Side-chain swaps in a nanobody against a DUF3127 protein

Our target is a DUF3127 domain-containing protein from the PVC group, possibly a single domain of it: MAAIYEYTGVVEKVLQLQTFASGFTKRDVVMTDDVGAESKWPNHIAFTFKKDAASMLDTVREGQRAKIRFAIDGREWTNPQGQVKYFTDLTGLKIEVLNADGSSTEPVPAPAEPDFPEDAGAIDDMPF

Our starting binder is a nanobody, numbered sequentially along its chain: EVQLVESGGGLVQPGGSLRLSCTTSTSIRRFLLVGWYRQAPGKQRELVASIDSDGDTGYADSMKGRFTISRDNARNTVFLEMNNLTTEDTAVYYCNAYEYISAGNAEEYWGQGTQVTVSS

Here is the predicted structure of the unmutated complex.
């Protein structure tokens, strides 16, 4: 059983659904750094949502902050000449949008510390 | 639907040259490997040359450096330059490609073929 990892970042691009002759479907989302303009070399990481999981991206939009749970799928492919190449997919299992639609940290009117780092408050988990 | 369209075949004299083209209907960057096979009458289809997404090339041993495969990503096209042709090169040449699906999985496509005839 593959380990499950998490990545938090900003949705850079949601690619079109790909349908193959075999009937297999997938959809990629490209994520970039949550650190904004501070990064000199931002990540551009494709996560692949396969088959029924592809529909989880239907409500995901560019610019949203999101958390992806994913597995790392690494396999070899042998071409017809017998040469082996190794390929890695980041297979999306779940995506949660973290801005105003459901993960609101609705301000409590009570005093807040003016100088605290952003914190994951109450978690409103929207499964896809 | 992925389509592979070959062109550039025809009649050529021994010692001559031809350049075959295979144009993909989708971005060529989606393919792990694009290559050329040929089939002469009464013979089995055999690999001629291939080029992968990194630009690494492979050739069947019998081609002896007479053939060169290359790709042009902007035009979604793979070329086979064939030099010093002999009558033994007479065959239908087929474009073949493997589209990346997922880690360890690819989908294979074939073109309809283009005839190359080497005759005086």
């Amino acid at each position: 059983m593959a380990a499950i990892y998490e990545y938090t970042g900003v949705v850079e691009k949601v690619l079109q659904l790909q349908t193959f002759a075999s009937g297999f479907t997938k959809r990629d989302v490209v994520m970039t750094d949550d650190v904004g303009a501070e990064s000199k070399w931002p990540n551009h990481i494709a996560f692949t949502f396969k088959k029924d999981a592809a529909s989880m991206l239907d409500t995901v939009r560019e610019g949203q902050r999101a958390k992806i749970r994913f597995a790392i799928d690494g396999r070899e492919w042998t071409n017809p000449q017998g040469q082996v190449k190794y390929f890695t997919d980041l297979t999306g299992l779940k995506i949660e949008v973290l801005n105003a639609d459901g993960s609101s940290t609705e301000p409590v009117p009570a005093p807040a510390e003016p100088d605290f780092p952003e914190d994951a408050g109450a978690i409103d988990d929207m499964p896809f | 639907e992925v389509q592979l369209v070959e062109s550039g075949g025809g009649l050529v004299q021994p010692g001559g040259s031809l350049r075959l083209s295979c144009t993909t209907s989708t971005s060529i960057r989606r393919f792990l490997l694009v290559g050329w096979y040929r089939q002469a009458p009464g013979k089995q289809r055999e690999l001629v040359a291939s080029i992968d997404s990194d630009g690494d090339t492979g050739y069947a041993d019998s081609m002896k450096g007479r053939f060169t495969i290359s790709r042009d990503n902007a035009r979604n096209t793979v070329f086979l330059e064939m030099n010093n042709l002999t009558t033994e090169d007479t065959a239908v040449y087929y474009c073949n490609a493997y589209e990346y699906i997922s880690a360890g999985n690819a989908e294979e496509y074939w073109g309809q073929g283009t005839q190359v005839t080497v005759s005086s």

Every structure and outcome here comes from a prediction model, and no binding has been measured.

1. We begin with lysine in place of Ala103, in the binder's CDR3. This alanine rests against the target's Asp73, Arg75, Phe87 and Asp89, and makes a backbone hydrogen bond to Asp89. The predicted call is that the swap greatly reduces binding, so the starting design remains the parent sequence. The mutant has no reliable bound arrangement to inspect. Two nearby aspartates might seem to invite a positive charge, but the space is probably too tight for lysine.

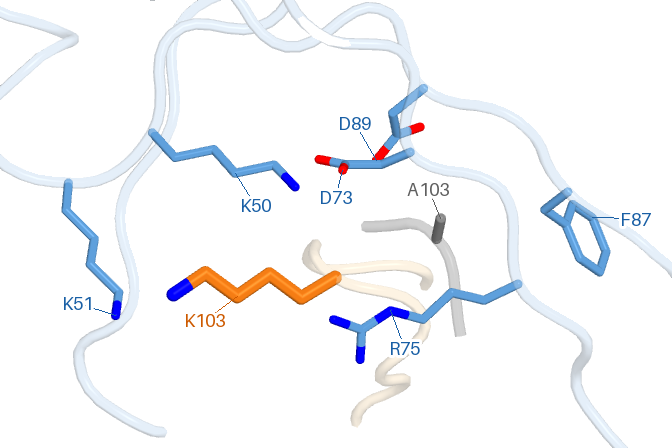
Lysine in place of Ala103, laid onto the parent's pose near the target's Asp73, Arg75, Phe87 and Asp89, with the old side chain gray, the new one orange and target residues blue. Dashes in these pictures mark polar contacts in a single prediction; some don't hold up in repeat predictions, and the text doesn't count them.

2. Now consider tryptophan in place of Asp52, in CDR2, where the aspartate forms a salt bridge with the target's Lys85. Should we adopt it, the target is expected to be held more tightly, and this mutant becomes the parent sequence. The tryptophan lies against the target's Trp77, Asn79, Gln83 and Lys85 and hydrogen-bonds to Gln83, while the binder's Asp56 also settles against Lys85. A broad ring covering this patch seems to be worth more than the salt bridge it displaces.

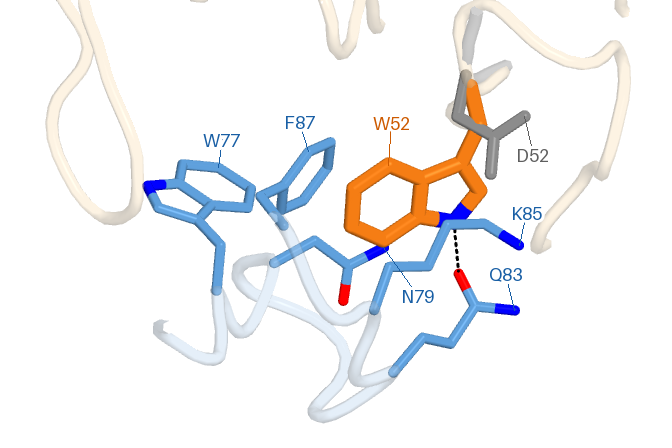
Tryptophan in place of Asp52, with the old binder laid onto the new pose beside the target's Trp77, Asn79, Gln83 and Lys85.

3. In CDR1 we have threonine in place of Arg29, which only grazes the target's Asp125 and Phe128. Against the parent sequence, the model shows essentially no change, and we keep the arginine. The threonine makes no lasting contact with the target. Losing so faint a touch apparently costs little.

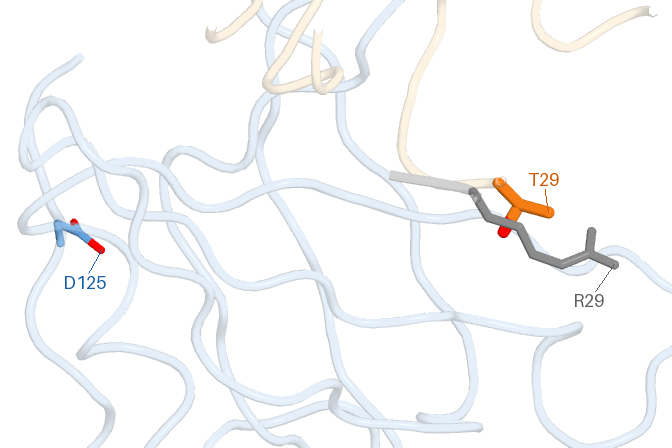
Threonine in place of Arg29, with the target's Asp125.

4. Next we look at arginine in place of Tyr98, a CDR3 residue that leans on the target's Trp77. The prediction is a sharp drop in binding, and the swap is set aside. The model cannot place this mutant with confidence. Arginine can stack on a tryptophan, but here a flexible, charged side chain is probably a poor substitute for a flat ring.

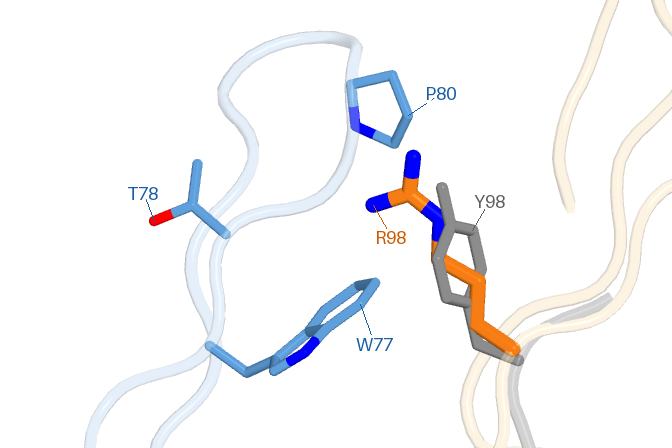
Arginine in place of Tyr98, laid onto the parent's pose near the target's Trp77, Thr78 and Pro80.

5. Take phenylalanine in place of Tyr100, also in CDR3. The tyrosine touches the target's Phe87 and Phe128 and hydrogen-bonds to its Asp89. With this swap the target should, by the model, be held more tightly, so it joins Trp52 in the parent sequence. Both aromatic contacts survive, the hydrogen bond goes, and the binder's Ala103 loses touch with the target's Asp73. The contacts alone don't explain the gain, though a partly buried hydroxyl may cost more in shed water than its bond repays.

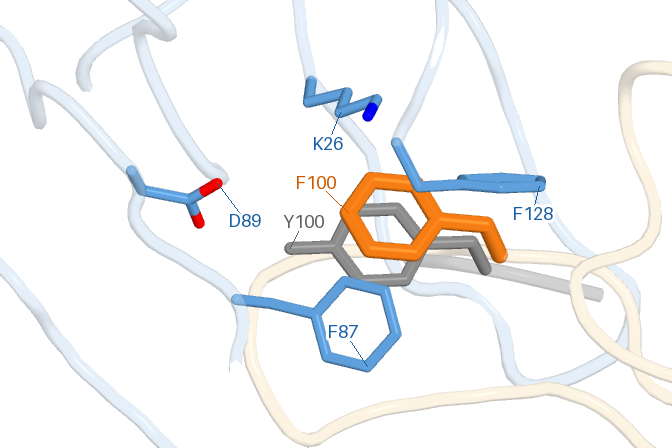
Phenylalanine in place of Tyr100, among the target's Lys26, Phe87, Asp89 and Phe128.

6. Further along CDR3 comes phenylalanine in place of Gly104, which just brushes the target's Arg75, Glu76, Trp77 and Phe87. The computed result is a large regression from the parent sequence, and the glycine stays. The new ring does reach the target's Asp73 and Arg75. Elsewhere, the binder's Leu32 gains the target's Phe87, and binder residues 57 and 58 make backbone hydrogen bonds to the target's Gln83 and Gln81. But the binder's Leu33 loses the target's Trp77, and its Ala103 loses Phe87 and Thr88. The added bulk likely pries apart packing that matters more than the new contacts.

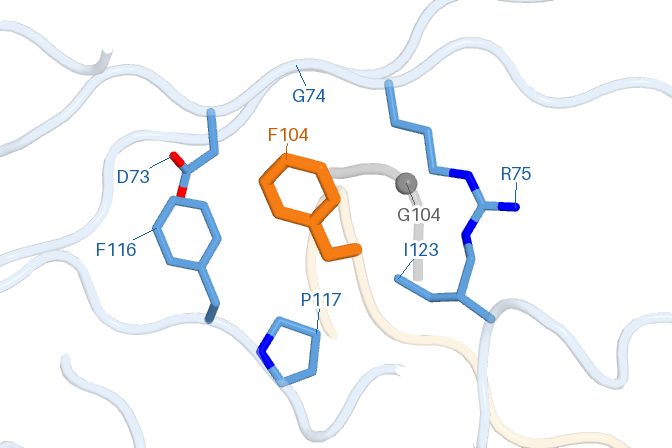
Phenylalanine in place of Gly104, with the old binder laid onto the new pose near the target's Asp73, Gly74 and Arg75.

7. We return to a familiar position with leucine in place of Ala103. The alanine now nestles against the target's Arg75, Phe87, Thr88 and Asp89, still with its backbone bond to Asp89. The predicted call is much weaker binding, so the parent sequence stands. No dependable complex emerges. Since a greasy side chain fares as badly as a charged one, size is the likely problem.

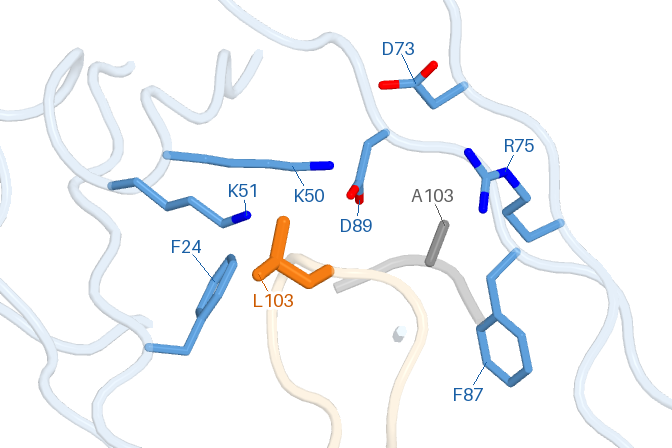
Leucine in place of Ala103, laid onto the parent's pose near the target's Asp73, Arg75, Phe87 and Asp89.

8. Here is valine in place of Ile101. This CDR3 isoleucine sits against the target's Phe20 and Phe24, with a backbone hydrogen bond to its Lys26. If we make the swap, we can expect a tighter hold on the target, and we carry it forward with Trp52 and Phe100. Valine keeps all the same contacts, so they don't account for the improvement. Perhaps a branched side chain one carbon smaller fits more comfortably against the two rings.

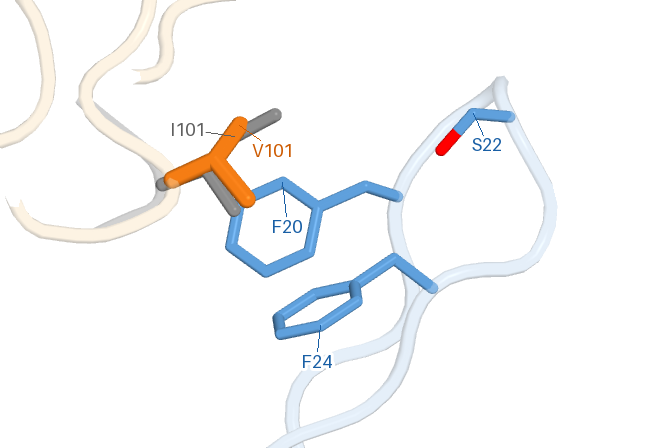
Valine in place of Ile101, beside the target's Phe20, Ser22 and Phe24.

9. Now we put aspartate in place of Ala106, whose methyl group, in CDR3, touches the target's Trp77. Relative to the parent sequence this is a large predicted setback, and we keep the alanine. The model finds no convincing way to dock the mutant. A carboxylate pressed against that ring would presumably give up water and gain no charged partner.

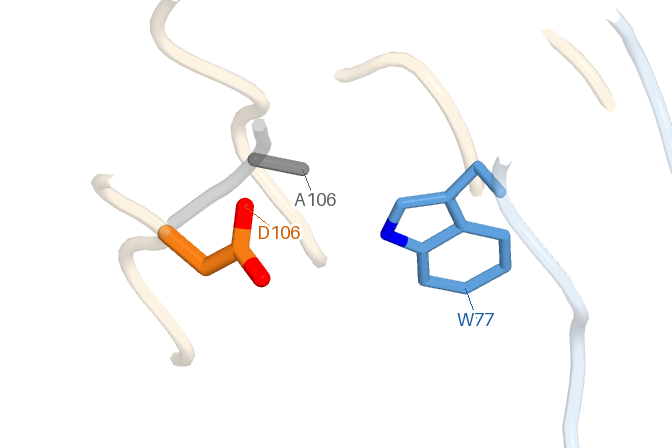
Aspartate in place of Ala106, with the target's Trp77.

10. Back in CDR2, we look at leucine in place of Trp52, which covers the target's Trp77, Asn79, Gln83 and Lys85 and hydrogen-bonds to Gln83. The model's call is that binding falls steeply, so the tryptophan stays. The mutant's position on the target is uncertain. Being hydrophobic seems insufficient here, as leucine offers neither the broad face nor a side-chain hydrogen bond.

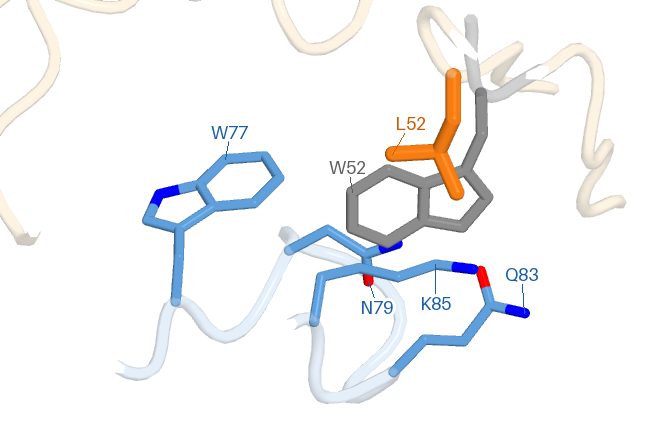
Leucine in place of Trp52, with the target's Trp77, Asn79, Gln83 and Lys85.

11. Consider isoleucine in place of Phe31, a CDR1 residue in only glancing contact with the target's Phe128. Were we to adopt it, the predicted hold would be about equally tight, and the parent sequence is unchanged. The isoleucine has no steady partner on the target. The binder's Leu32, Ser53 and Phe100 all let go of the target's Phe128, while Leu32 picks up the target's Phe87 and the binder's Glu107 picks up Ala21. Either these changes cancel or the target's last residue contributes little.

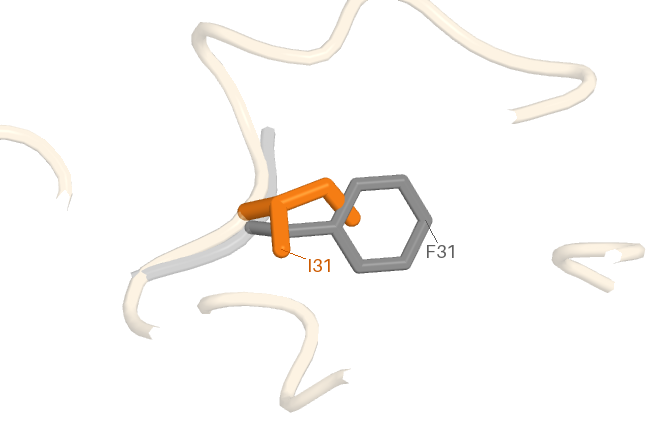
Isoleucine in place of Phe31, with no target residue near enough to be drawn.

12. Next is glutamine in place of Trp52, the ring that spans the target's Trp77, Asn79, Gln83 and Lys85. The computed outcome is a regression from the parent sequence, though milder than with leucine, and we retain tryptophan. Glutamine hydrogen-bonds to the target's Gln83 and Lys85 but loses the packing. The binder's Leu33 also leaves the target's Trp77, its Leu32 trades Phe128 for Phe87, and its Ser53 loses Phe128. Polar bonds appear to make up only part of what the ring provides.

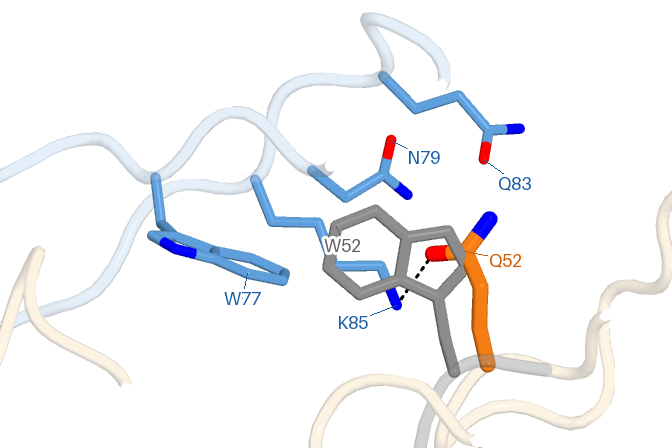
Glutamine in place of Trp52, with the target's Trp77, Asn79, Gln83 and Lys85.

13. We turn to serine in place of Leu33, in CDR1, where the leucine presses on the target's Trp77 and Asn79. The prediction is greatly reduced binding, and the swap is dropped. No trustworthy bound structure comes out. A short, polar serine probably leaves a gap where the leucine shields the target's tryptophan from water.

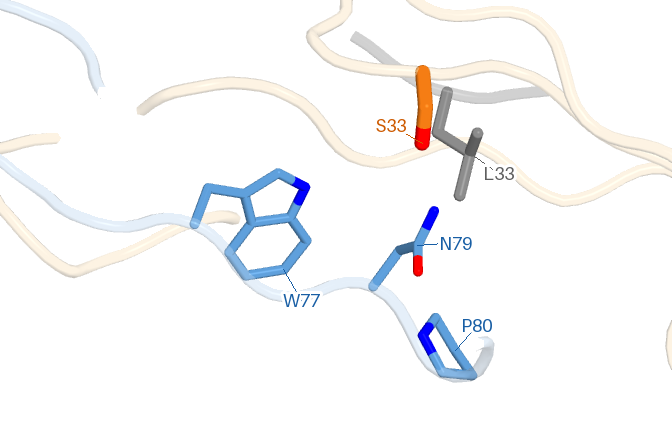
Serine in place of Leu33, with the target's Trp77, Asn79 and Pro80.

14. Take glutamine in place of Arg29, which in the present parent rests on the target's Asp125. With this swap the target is expected to be held about as tightly as before, so arginine remains. The glutamine only skims the target's Asp124 and Met126, and the binder's Ser53 loses the target's Phe128. Together with the threonine mutant, this suggests that the charge at position 29 matters little, despite the acidic tail nearby.

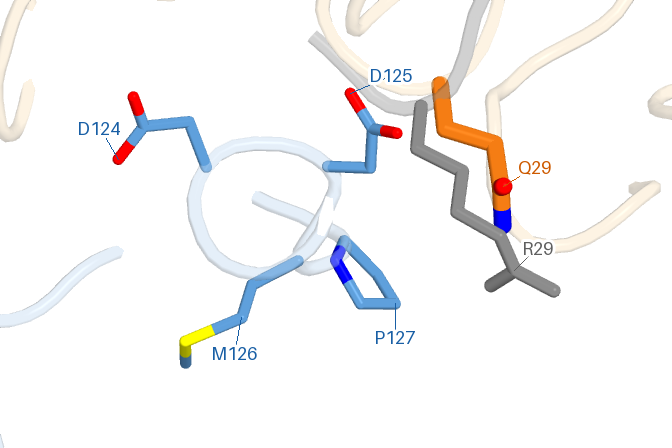
Glutamine in place of Arg29, near the target's Asp124, Asp125, Met126 and Pro127.

15. Now we have aspartate in place of Trp52, exchanging the ring on the target's Trp77, Asn79, Gln83 and Lys85 for the original residue. Against the parent sequence, the model shows a large regression, and tryptophan is kept. The salt bridge to the target's Lys85 returns, but the binder shifts. Its Asp56 loses both its packing and its salt bridge with Lys85, and its Ser53 loses the target's Phe128. The binder's Leu32, Leu33 and Glu107 gain the target's Phe87, Pro80 and Phe20, respectively, without making up the difference. The ring probably helps seat the whole loop.

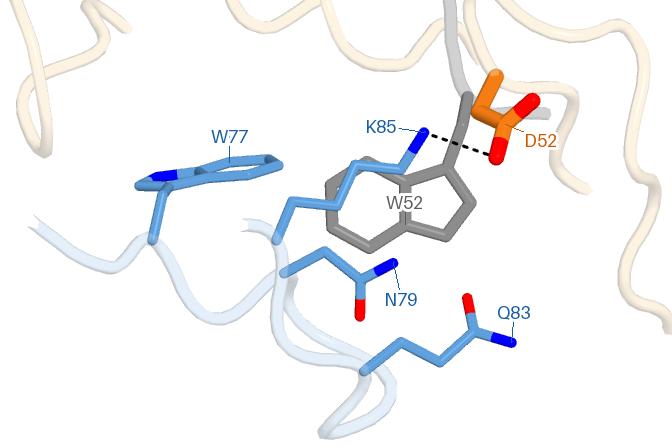
Aspartate in place of Trp52, with the target's Trp77, Asn79, Gln83 and Lys85.

The best design overall is mutant 8, which carries Trp52, Phe100 and Val101. It has a confidently modelled interface and is predicted to bind far better than the starting nanobody: EVQLVESGGGLVQPGGSLRLSCTTSTSIRRFLLVGWYRQAPGKQRELVASIWSDGDTGYADSMKGRFTISRDNARNTVFLEMNNLTTEDTAVYYCNAYEFVSAGNAEEYWGQGTQVTVSS

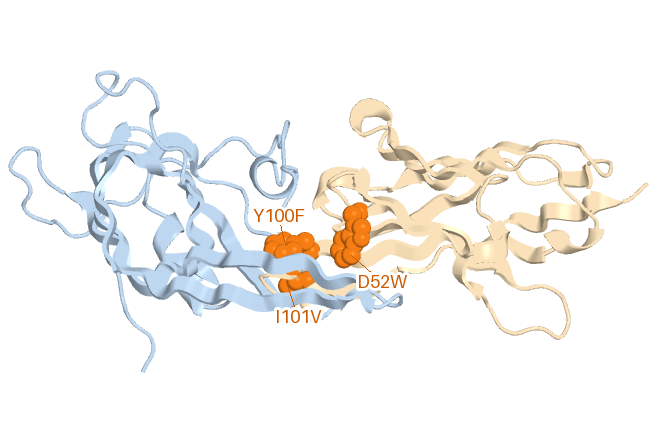
The whole final complex, with the target pale blue, the binder pale orange and the side chains that differ from the start as orange spheres.

So what does this target want from a binder? The predictions favor close, largely nonpolar cover for its Trp77, supplied by the binder's Leu32, Leu33, Trp52, Tyr98 and Ala106. They disfavor serine at 33, arginine at 98 and aspartate at 106. At binder position 52 they prefer a large aromatic that also donates a hydrogen bond, with tryptophan ahead of glutamine, leucine and aspartate. The binder's Asp54 and Asp56 pair with the target's Lys85, though neither is tested by a swap.

In CDR3, the predictions favor phenylalanine over tyrosine at 100, against the target's Phe87, and valine over isoleucine at 101, against its Phe20 and Phe24. Binder positions 103 and 104 are best left small, preserving the snug fit and the backbone bond from Ala103 to the target's Asp89. Binder positions 29 and 31, near the target's tail, tolerate the swaps tried but gain nothing from them. Above all, the predictions advise against polar swaps around the target's Trp77 and added bulk at binder positions 103 and 104.